The target was a DUF2622 domain-containing protein from an unclassified Cupriavidus, possibly a single domain of it, with this sequence: MQYLVRVTIHNGTGEEYAALHKQMEAISFHRYVRDGSTGKYSVLPDATYIGERAEDGGSIRDAVSRIAATCAPAKAAPEVFVTLSSGTWWSGLRQAA

Its binding site combined helical surfaces with a charged loop. The binder was an antibody Fv, numbered sequentially along each chain, that began as: VH: EVQLVESGGGLVQPGGSLRLSCAASEFTVSDYFMSWVRQAPGKGLEWVSVILSSGSTHYADSVKGRFTISRDSSKNTLYLQMNSLRAEDTAVYYCARLNSSESLEYWGQGTLVTVSS VL: DIQMTQPPSPLFASVGDRVTITCRASQSVFDFLAWYQQKPGKAPKLLIYKADSLESGVPSRFSGSGSETEFTLTISSLQPDDFATYYCQQHLAFPLTFGQGTKVEIK

Backbone model:
């Protein structure tokens, strides 16, 4: 199933978000989308990820919540939002290099 | 009952090629994540490759660039194309279907690939 | 890559014993861990997924516990059918990785 995941680390630093991006990539969640017609990549808004996994959304939410907490152990519990994605549309996104 | 039947194993020389097949029954191959896992004689299990429901693929570093996982929905069959084979590729190759926790729930019987001069 | 380590094999046991097999991950895998049983000449069989969920058709004497980096498979009362090799495997990240296996042998 394809999921969209949005994370907020309360008062998160650039270093904490960089660690989060790396950990999310390791579990197949990417900060970019590919335009099927052009092959070009666009960068999703801050701490927004899209990925394909077989697990249910609750399991994804729990894993991401633990990852974000590990990336920012001194901060309040992170905000995590997970939804199924059946299609994507975007505008105004930065193009990846 | 869910069944997976591998075929296409055999003896091949180093540098050779071989295509493995995994015929599936009682489910549609493209609805699930499907994986190849291998086991060298007397050794443990090693994950080889997966194809996701979308058709996206992932490979172990040891086989990247040499092996290609694919499927044919009309034949309900998973494939592993193995090129540039090496002695260390000698193993029993299993196909498996992943469950909703990405665990390998159903396995075939395996097919032996021997790479030897 | 996430390395999965099982302590030295084999593990000797008698019918009726309580058997525990451990597995350690090189980094947290949360509860994304599975256990497999394999007998000689046979394909592996899934026993436990998500660390502690029993697969359908698996006897209730099998149980899983642990989280993060330390996991245990327990056989509450070993039966003759349980002499086999047991593998742990993380399913958090690609590449999927297995422990080296723990063979349970008759004492």
């Amino acid at each position: 199933m394809q999921y969209l995941v949005r994370v907020t680390i309360h008062n998160g630093t650039g270093e904490e978000y960089a660690a989060l991006h790396k950990q999310m990539e390791a579990i197949s969640f990417h900060r970019y989308v590919r335009d099927g017609s052009t092959g070009k990549y666009s960068v999703l808004p801050d701490a927004t990820y899209i990925g394909e996994r077989a697990e249910d959304g609750g399991s994804i939410r729990d894993a991401v919540s633990r990852i974000a907490a590990t990336c920012a152990p001194a901060k309040a519990a992170p905000e995590v939002f997970v939804t199924l994605s059946s299609g994507t549309w975007w505008s105004g996104l930065r193009q990846a290099a | 009952e869910v069944q997976l039947v591998e075929s296409g194993g055999g003896l091949v020389q180093p540098g050779g090629s071989l295509r493995l097949s995994c015929a599936a029954s009682e489910f549609t191959v493209s609805d699930y994540f499907m994986s190849w896992v291998r086991q060298a004689p007397g050794k443990g299990l090693e994950w080889v490759s997966v194809i996701l429901s979308s058709g996206s693929t992932h490979y172990a570093d040891s086989v990247k660039g040499r092996f290609t996982i694919s499927r044919d929905s009309s034949k309900n069959t998973l494939y592993l194309q193995m090129n540039s084979l090496r002695a260390e590729d000698t193993a029993v190759y299993y196909c498996a279907r992943l469950n909703s926790s990405e665990s390998l729930e159903y396995w075939g019987q395996g097919t032996l690939v021997t790479v030897s001069s | 890559d996430i390395q999965m380590t099982q302590p030295p094999s084999p593990l000797f046991a008698s019918v009726g014993d309580r058997v525990t097999i451990t597995c350690r991950a090189s980094q947290s895998v949360f509860d994304f861990l599975a256990w497999y049983q394999q007998k000689p000449g046979k394909a592996p069989k899934l026993l436990i997924y998500k660390a502690d969920s029993l697969e359908s058709g698996v006897p209730s004497r099998f149980s899983g516990s642990g989280s993060e980096t330390e996991f245990t498979l327990t056989i509450s009362s070993l039966q003759p059918d349980d002499f086999a090799t047991y593998y742990c495997q993380q399913h958090l990240a690609f590449p999927l990785t297995f422990g080296q296996g723990t063979k349970v042998e008759i004492k």

All structures and binding outcomes described here were computed, not measured. In the starting model, the heavy chain lay along target loop residues E52 to E55, with heavy-chain E102 forming a salt bridge to target R53. The light chain also reached the helices, where its framework E68 paired with target R66. Each trial edited the best design so far, called the parent sequence.

The first trial made heavy-chain L52F, replacing a CDR-H2 leucine that rested against target E52. Once the edit was introduced, the predicted interaction weakened. Phenylalanine met the same residue, and neighbouring heavy-chain S53 bonded to it through its side chain instead of its backbone. The added bulk apparently found no new partner in this setting.

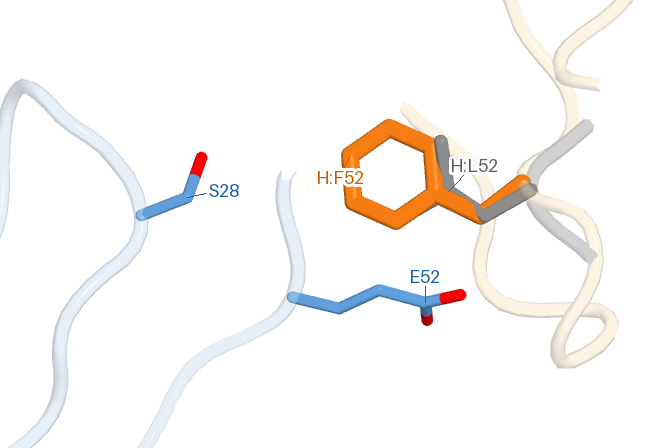
Heavy-chain L52F is shown with the old side chain in gray, the new in orange, and target S28 and E52 in blue. The close-ups each come from a single predicted structure, whose polar contacts are dashed; some don't hold up in repeat predictions, and the text doesn't count them.

Heavy-chain S100T/S101N, in CDR-H3, came with light-chain K50E, in CDR-L2. The first serine had shared a backbone hydrogen bond with target E55, the second had grazed it, and the lysine had bonded to target S59. By the prediction, these edits probably impaired binding severely. No reliable pose emerged; placing an acid near an already acidic loop may have contributed.

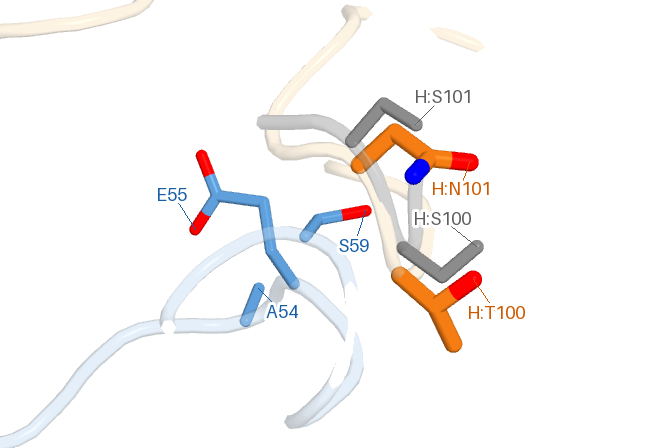
Heavy-chain S100T/S101N is shown with target A54, E55 and S59.

Light-chain K50R/L92G replaced the same lysine and a CDR-L3 leucine, which lay against target I27 and bonded through its backbone to target R53. For this pair, the model expected binding to fall sharply. The complex could not be placed with confidence. Glycine removes hydrophobic surface and loosens loops, although the arginine could also have been responsible.

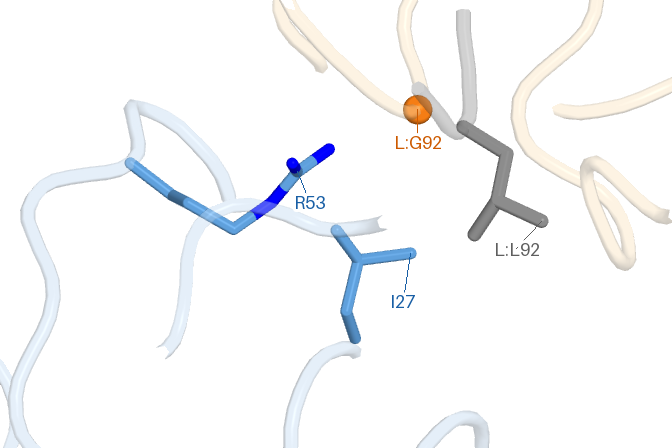
Light-chain L92G is shown with target I27 and R53.

Light-chain F32V removed a CDR-L1 ring that touched target R53, E55 and A63. With valine in place, the modelled interaction weakened greatly, leaving no dependable pose. The short, branched side chain presumably could not span the target's loop and helix.

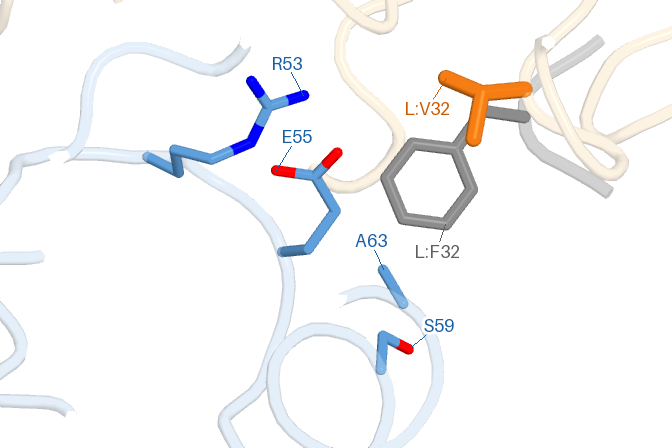
Light-chain F32V is shown with target R53, E55, S59 and A63.

Heavy-chain F33D/L52W was combined with light-chain H91Q. The CDR-H1 phenylalanine had covered target E52, R53 and A54, the leucine had touched target E52, and the histidine's backbone had bonded to target R53. The combination was predicted to impair binding heavily. Its geometry was uncertain, but an aspartate near target E52 plausibly traded packing for repulsion.

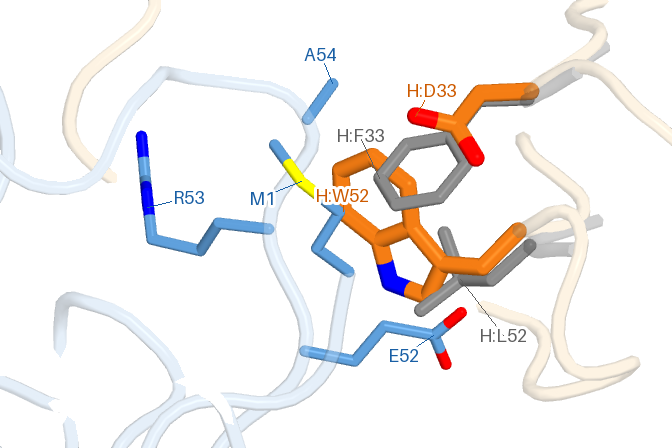
Heavy-chain F33D/L52W is laid onto the parent's pose, with target M1, E52, R53 and A54.

Heavy-chain S53K accompanied light-chain E55Q/F94Y. The serine's backbone had bonded to target E52, the CDR-L2 glutamate had no stable contact, and the CDR-L3 phenylalanine had brushed target A26 and S28. For these edits, the model expected binding to rise, and all three entered the parent sequence. The contacts were unchanged and offered no explanation, though a more positive binder may have suited the loop's glutamates.

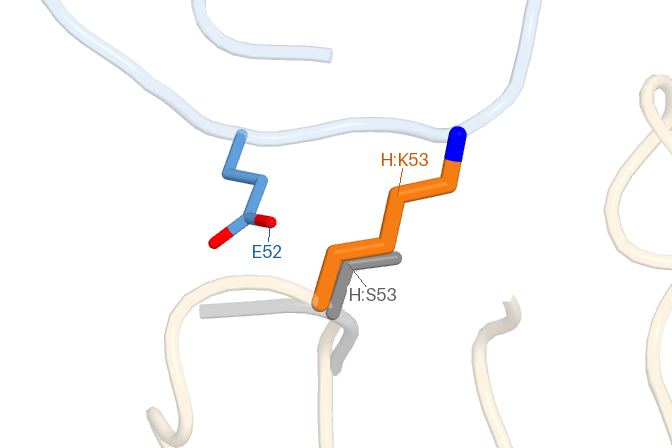
Heavy-chain S53K is shown with target E52.

Heavy-chain L52I exchanged the leucine against target E52 for its isomer. Once it was introduced, the computed interaction weakened. Isoleucine kept the contact, so the cause was unclear; branching nearer the backbone may have fitted less comfortably.

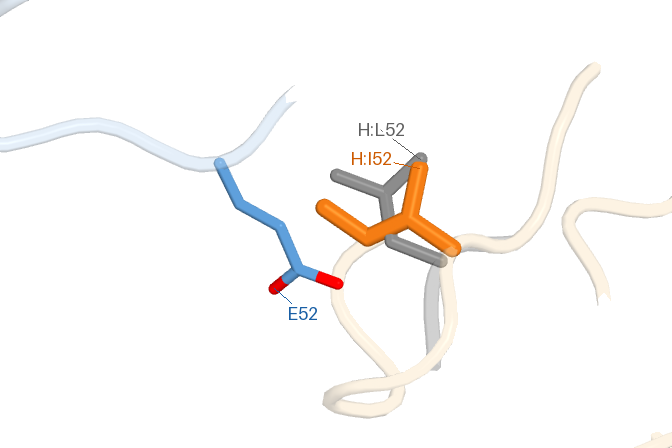
Heavy-chain L52I is shown with target E52.

Heavy-chain L52F was then paired with light-chain F32Y. In this parent sequence, the leucine touched target E52 and the light-chain phenylalanine only target A63. According to the model, the pair probably improved binding, and both edits were kept. The tyrosine lay against target E55 and A63 and hydrogen-bonded to the glutamate, while heavy-chain F52 added target S28. Light-chain A93 and the Y94 backbone engaged target A26, although light-chain K50 and H91 lost their hydrogen bonds. A ring bearing a hydroxyl seemed well suited to the boundary between a nonpolar helix face and an acidic loop.

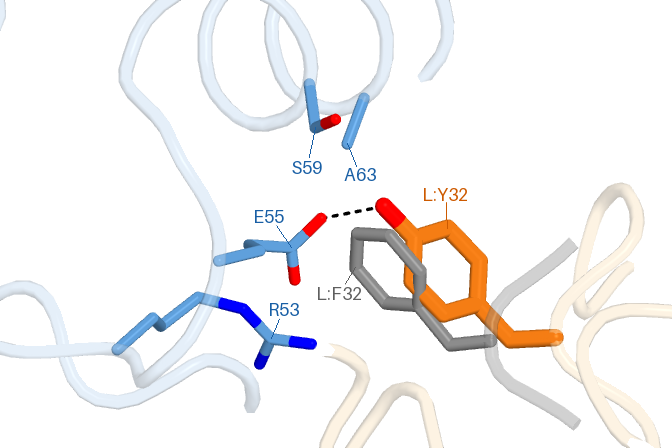
Light-chain F32Y is shown with target R53, E55, S59 and A63.

Heavy-chain F52L restored leucine where the ring now touched target S28 and E52. For this reversion, binding was expected to fall. The contact with target S28 disappeared, though light-chain H91 regained its bond. Set against the first trial, this suggested that the value of phenylalanine depended on the surrounding sequence.

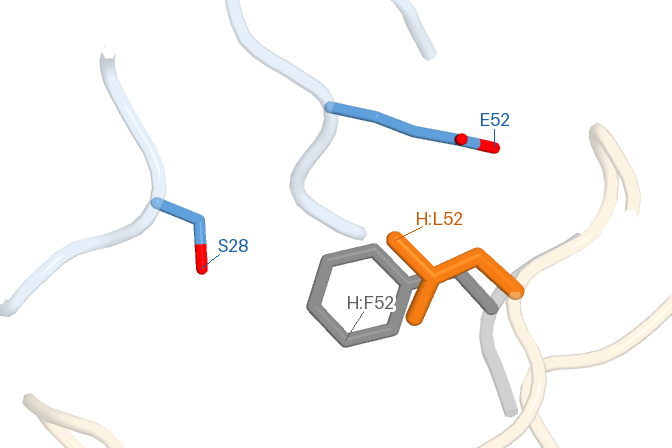
Heavy-chain F52L is shown with target S28 and E52.

Heavy-chain F33V shortened the side chain covering target E52, R53 and A54. After this edit, the predicted interaction became much weaker. Valine reached only target A54, and a new bond from heavy-chain H58 to target S28 apparently could not make up for the lost coverage.

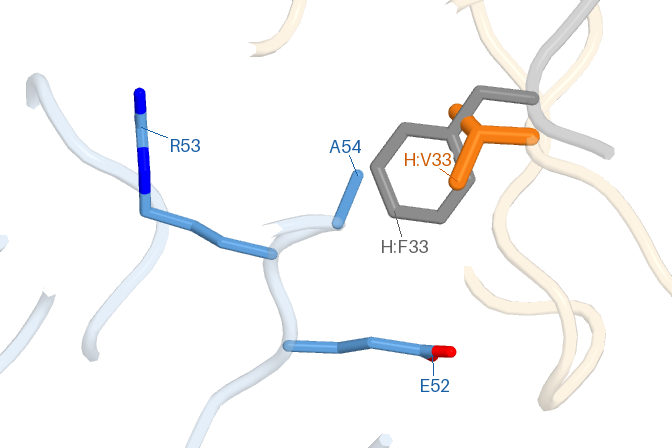
Heavy-chain F33V is shown with target E52, R53 and A54.

Heavy-chain F33T/S100N replaced that same ring and the serine whose backbone bonded to target E55. As modelled, the pair probably made little difference to binding, and it was not retained. Threonine touched only target A54, and asparagine lost the backbone bond. However, heavy-chain F52, S56 and L98 gained contacts with target R53, E52 and A54, respectively, so neighbours may have compensated for the missing ring.

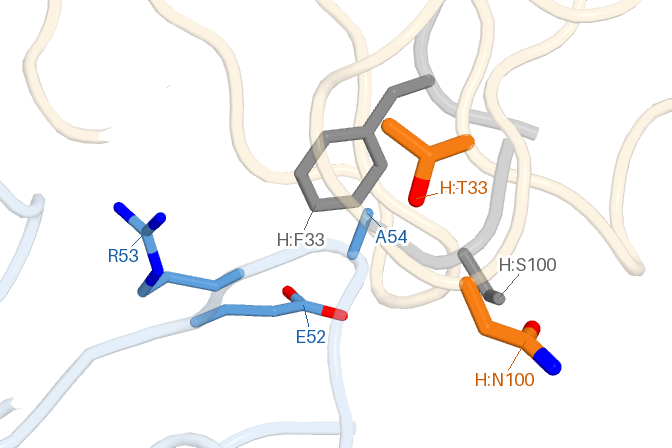
Heavy-chain F33T/S100N is shown with target E52, R53 and A54.

Heavy-chain S100D came with light-chain Y32F/L92F. The serine and tyrosine had both bonded to target E55, and the leucine had met target I27 and R53. For this set, the model expected a steep fall in binding. Light-chain F92 added target I67, but light-chain F32 lost contact with target E55, while the aspartate kept the backbone bond. Removing a hydrogen-bond donor from that glutamate and placing an acid nearby could both have been costly.

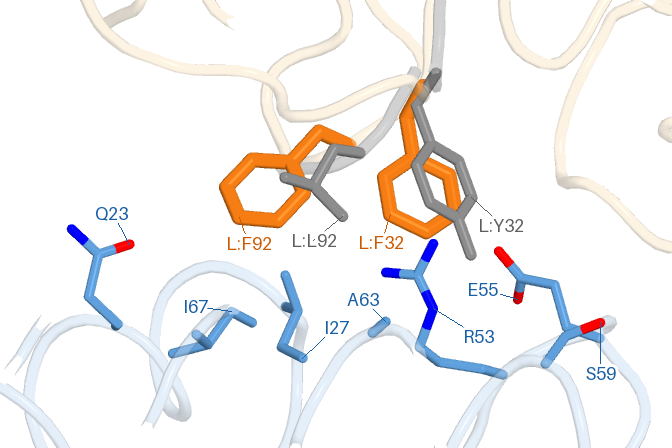
Light-chain Y32F/L92F is shown with target Q23, I27, R53, E55, S59, A63 and I67.

Light-chain Y32N put a small amide in place of the tyrosine spanning target E55 and A63. Once it was introduced, the modelled interaction weakened greatly. Asparagine only grazed target E55, suggesting that polarity was insufficient without the reach of a ring.

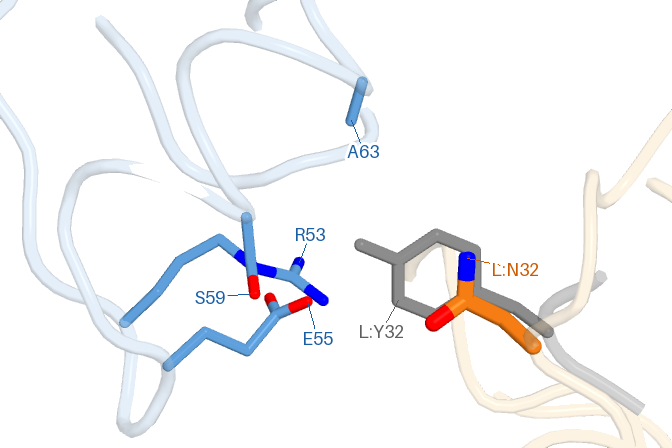
Light-chain Y32N is shown with target R53, E55, S59 and A63.

Heavy-chain H58N altered a CDR-H2 histidine that lightly touched target S28. The edit was predicted to improve binding and joined the parent sequence. Asparagine made no lasting contact, heavy-chain F52 left target S28, and light-chain Y32 left target A63. The contacts did not explain the gain.

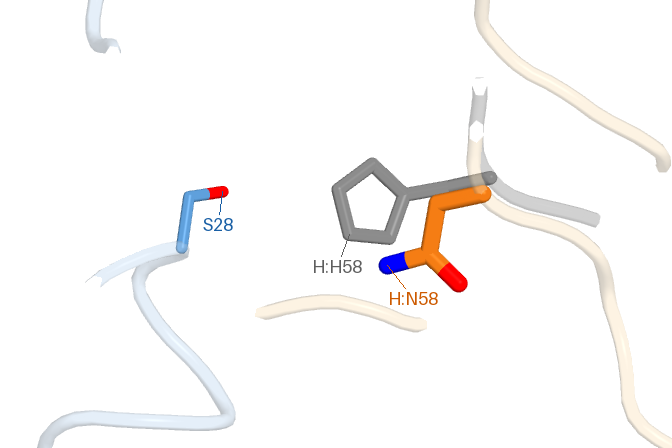
Heavy-chain H58N is shown with target S28.

Light-chain F30Y/Y94W changed a CDR-L1 ring resting on target R66 and I67, and the tyrosine whose backbone bonded to target A26. For this pair, binding was expected to fall. Those contacts survived, and the new tyrosine and tryptophan added hydrogen bonds to target T70 and S28, respectively. Perhaps these did not repay the cost of taking polar groups out of water.

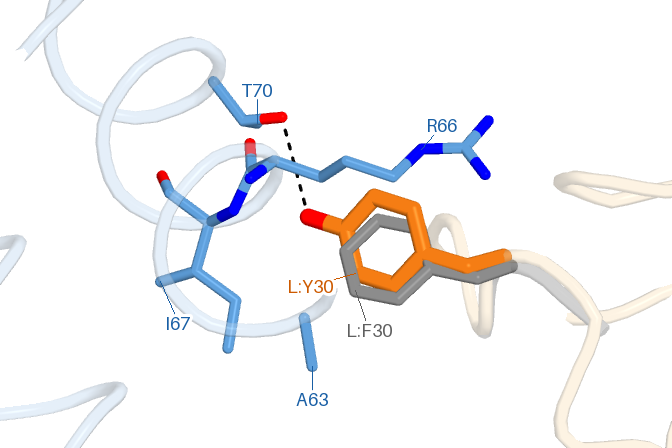
Light-chain F30Y is shown with target A63, R66, I67 and T70.

Heavy-chain F33Y/F52Y/S100P modified both rings touching target E52 and the serine bonded to target E55. With these edits introduced, the computed interaction weakened drastically. Heavy-chain Y33 formed hydrogen bonds along the target loop, heavy-chain Y52 bonded to target S28, and proline kept the backbone bond, but heavy-chain K53 lost its bond to target E52. Buried hydroxyls or a stiffened CDR-H3 might have been responsible, and their effects could not be separated.

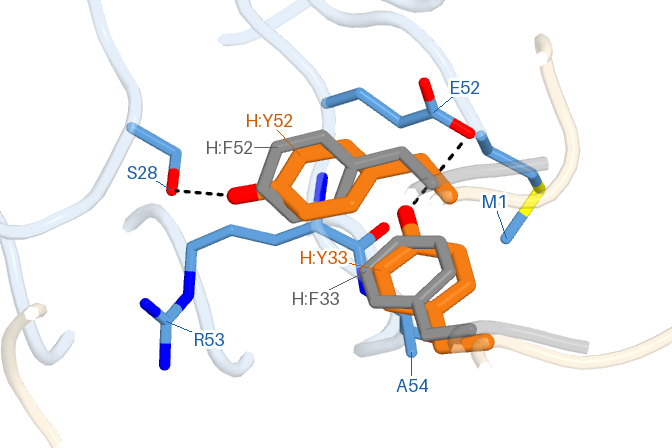
Heavy-chain F33Y/F52Y is shown with target M1, S28, E52, R53 and A54.

The best design carried heavy-chain L52F/S53K/H58N and light-chain F32Y/E55Q/F94Y. It had a confidently modelled interface and was predicted to bind far better than the starting antibody. Its sequence was: VH: EVQLVESGGGLVQPGGSLRLSCAASEFTVSDYFMSWVRQAPGKGLEWVSVIFKSGSTNYADSVKGRFTISRDSSKNTLYLQMNSLRAEDTAVYYCARLNSSESLEYWGQGTLVTVSS VL: DIQMTQPPSPLFASVGDRVTITCRASQSVFDYLAWYQQKPGKAPKLLIYKADSLQSGVPSRFSGSGSETEFTLTISSLQPDDFATYYCQQHLAYPLTFGQGTKVEIK

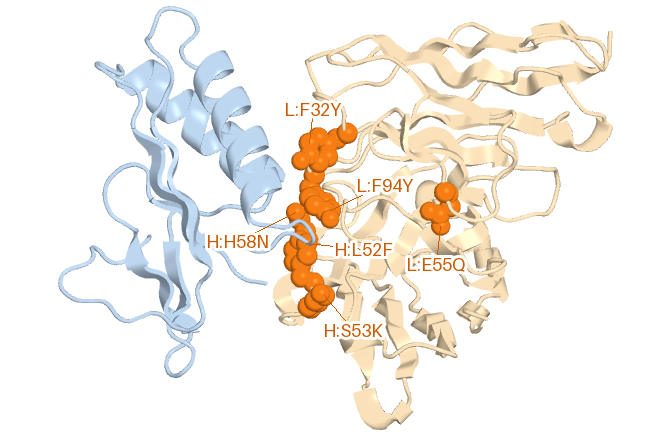
The whole final complex is shown with the target in pale blue, the binder in pale orange, and side chains that differ from the start as orange spheres.

Overall, the predictions favored aromatic side chains around the target loop from E52 to E55. Light-chain position 32 needed a ring, seemingly best as a tyrosine bonded to target E55. Heavy-chain position 33 favored phenylalanine, although threonine was tolerated alongside heavy-chain S100N, and heavy-chain position 52 favored phenylalanine only in the later background. Heavy-chain K53, S54, S100 and E102 held the loop through polar bonds, many involving backbone atoms. On the helices, the best design kept hydrophobic light-chain F30 and L92, the light-chain E68 salt bridge, and contacts from light-chain A93 and Y94 to target A26. It also had a more positive net charge and asparagine at heavy-chain position 58. The predictions generally disfavored shrinking the central rings, and they disfavored every combination that added an acid near the site. Extra hydrogen bonds alone were a poor guide to predicted binding.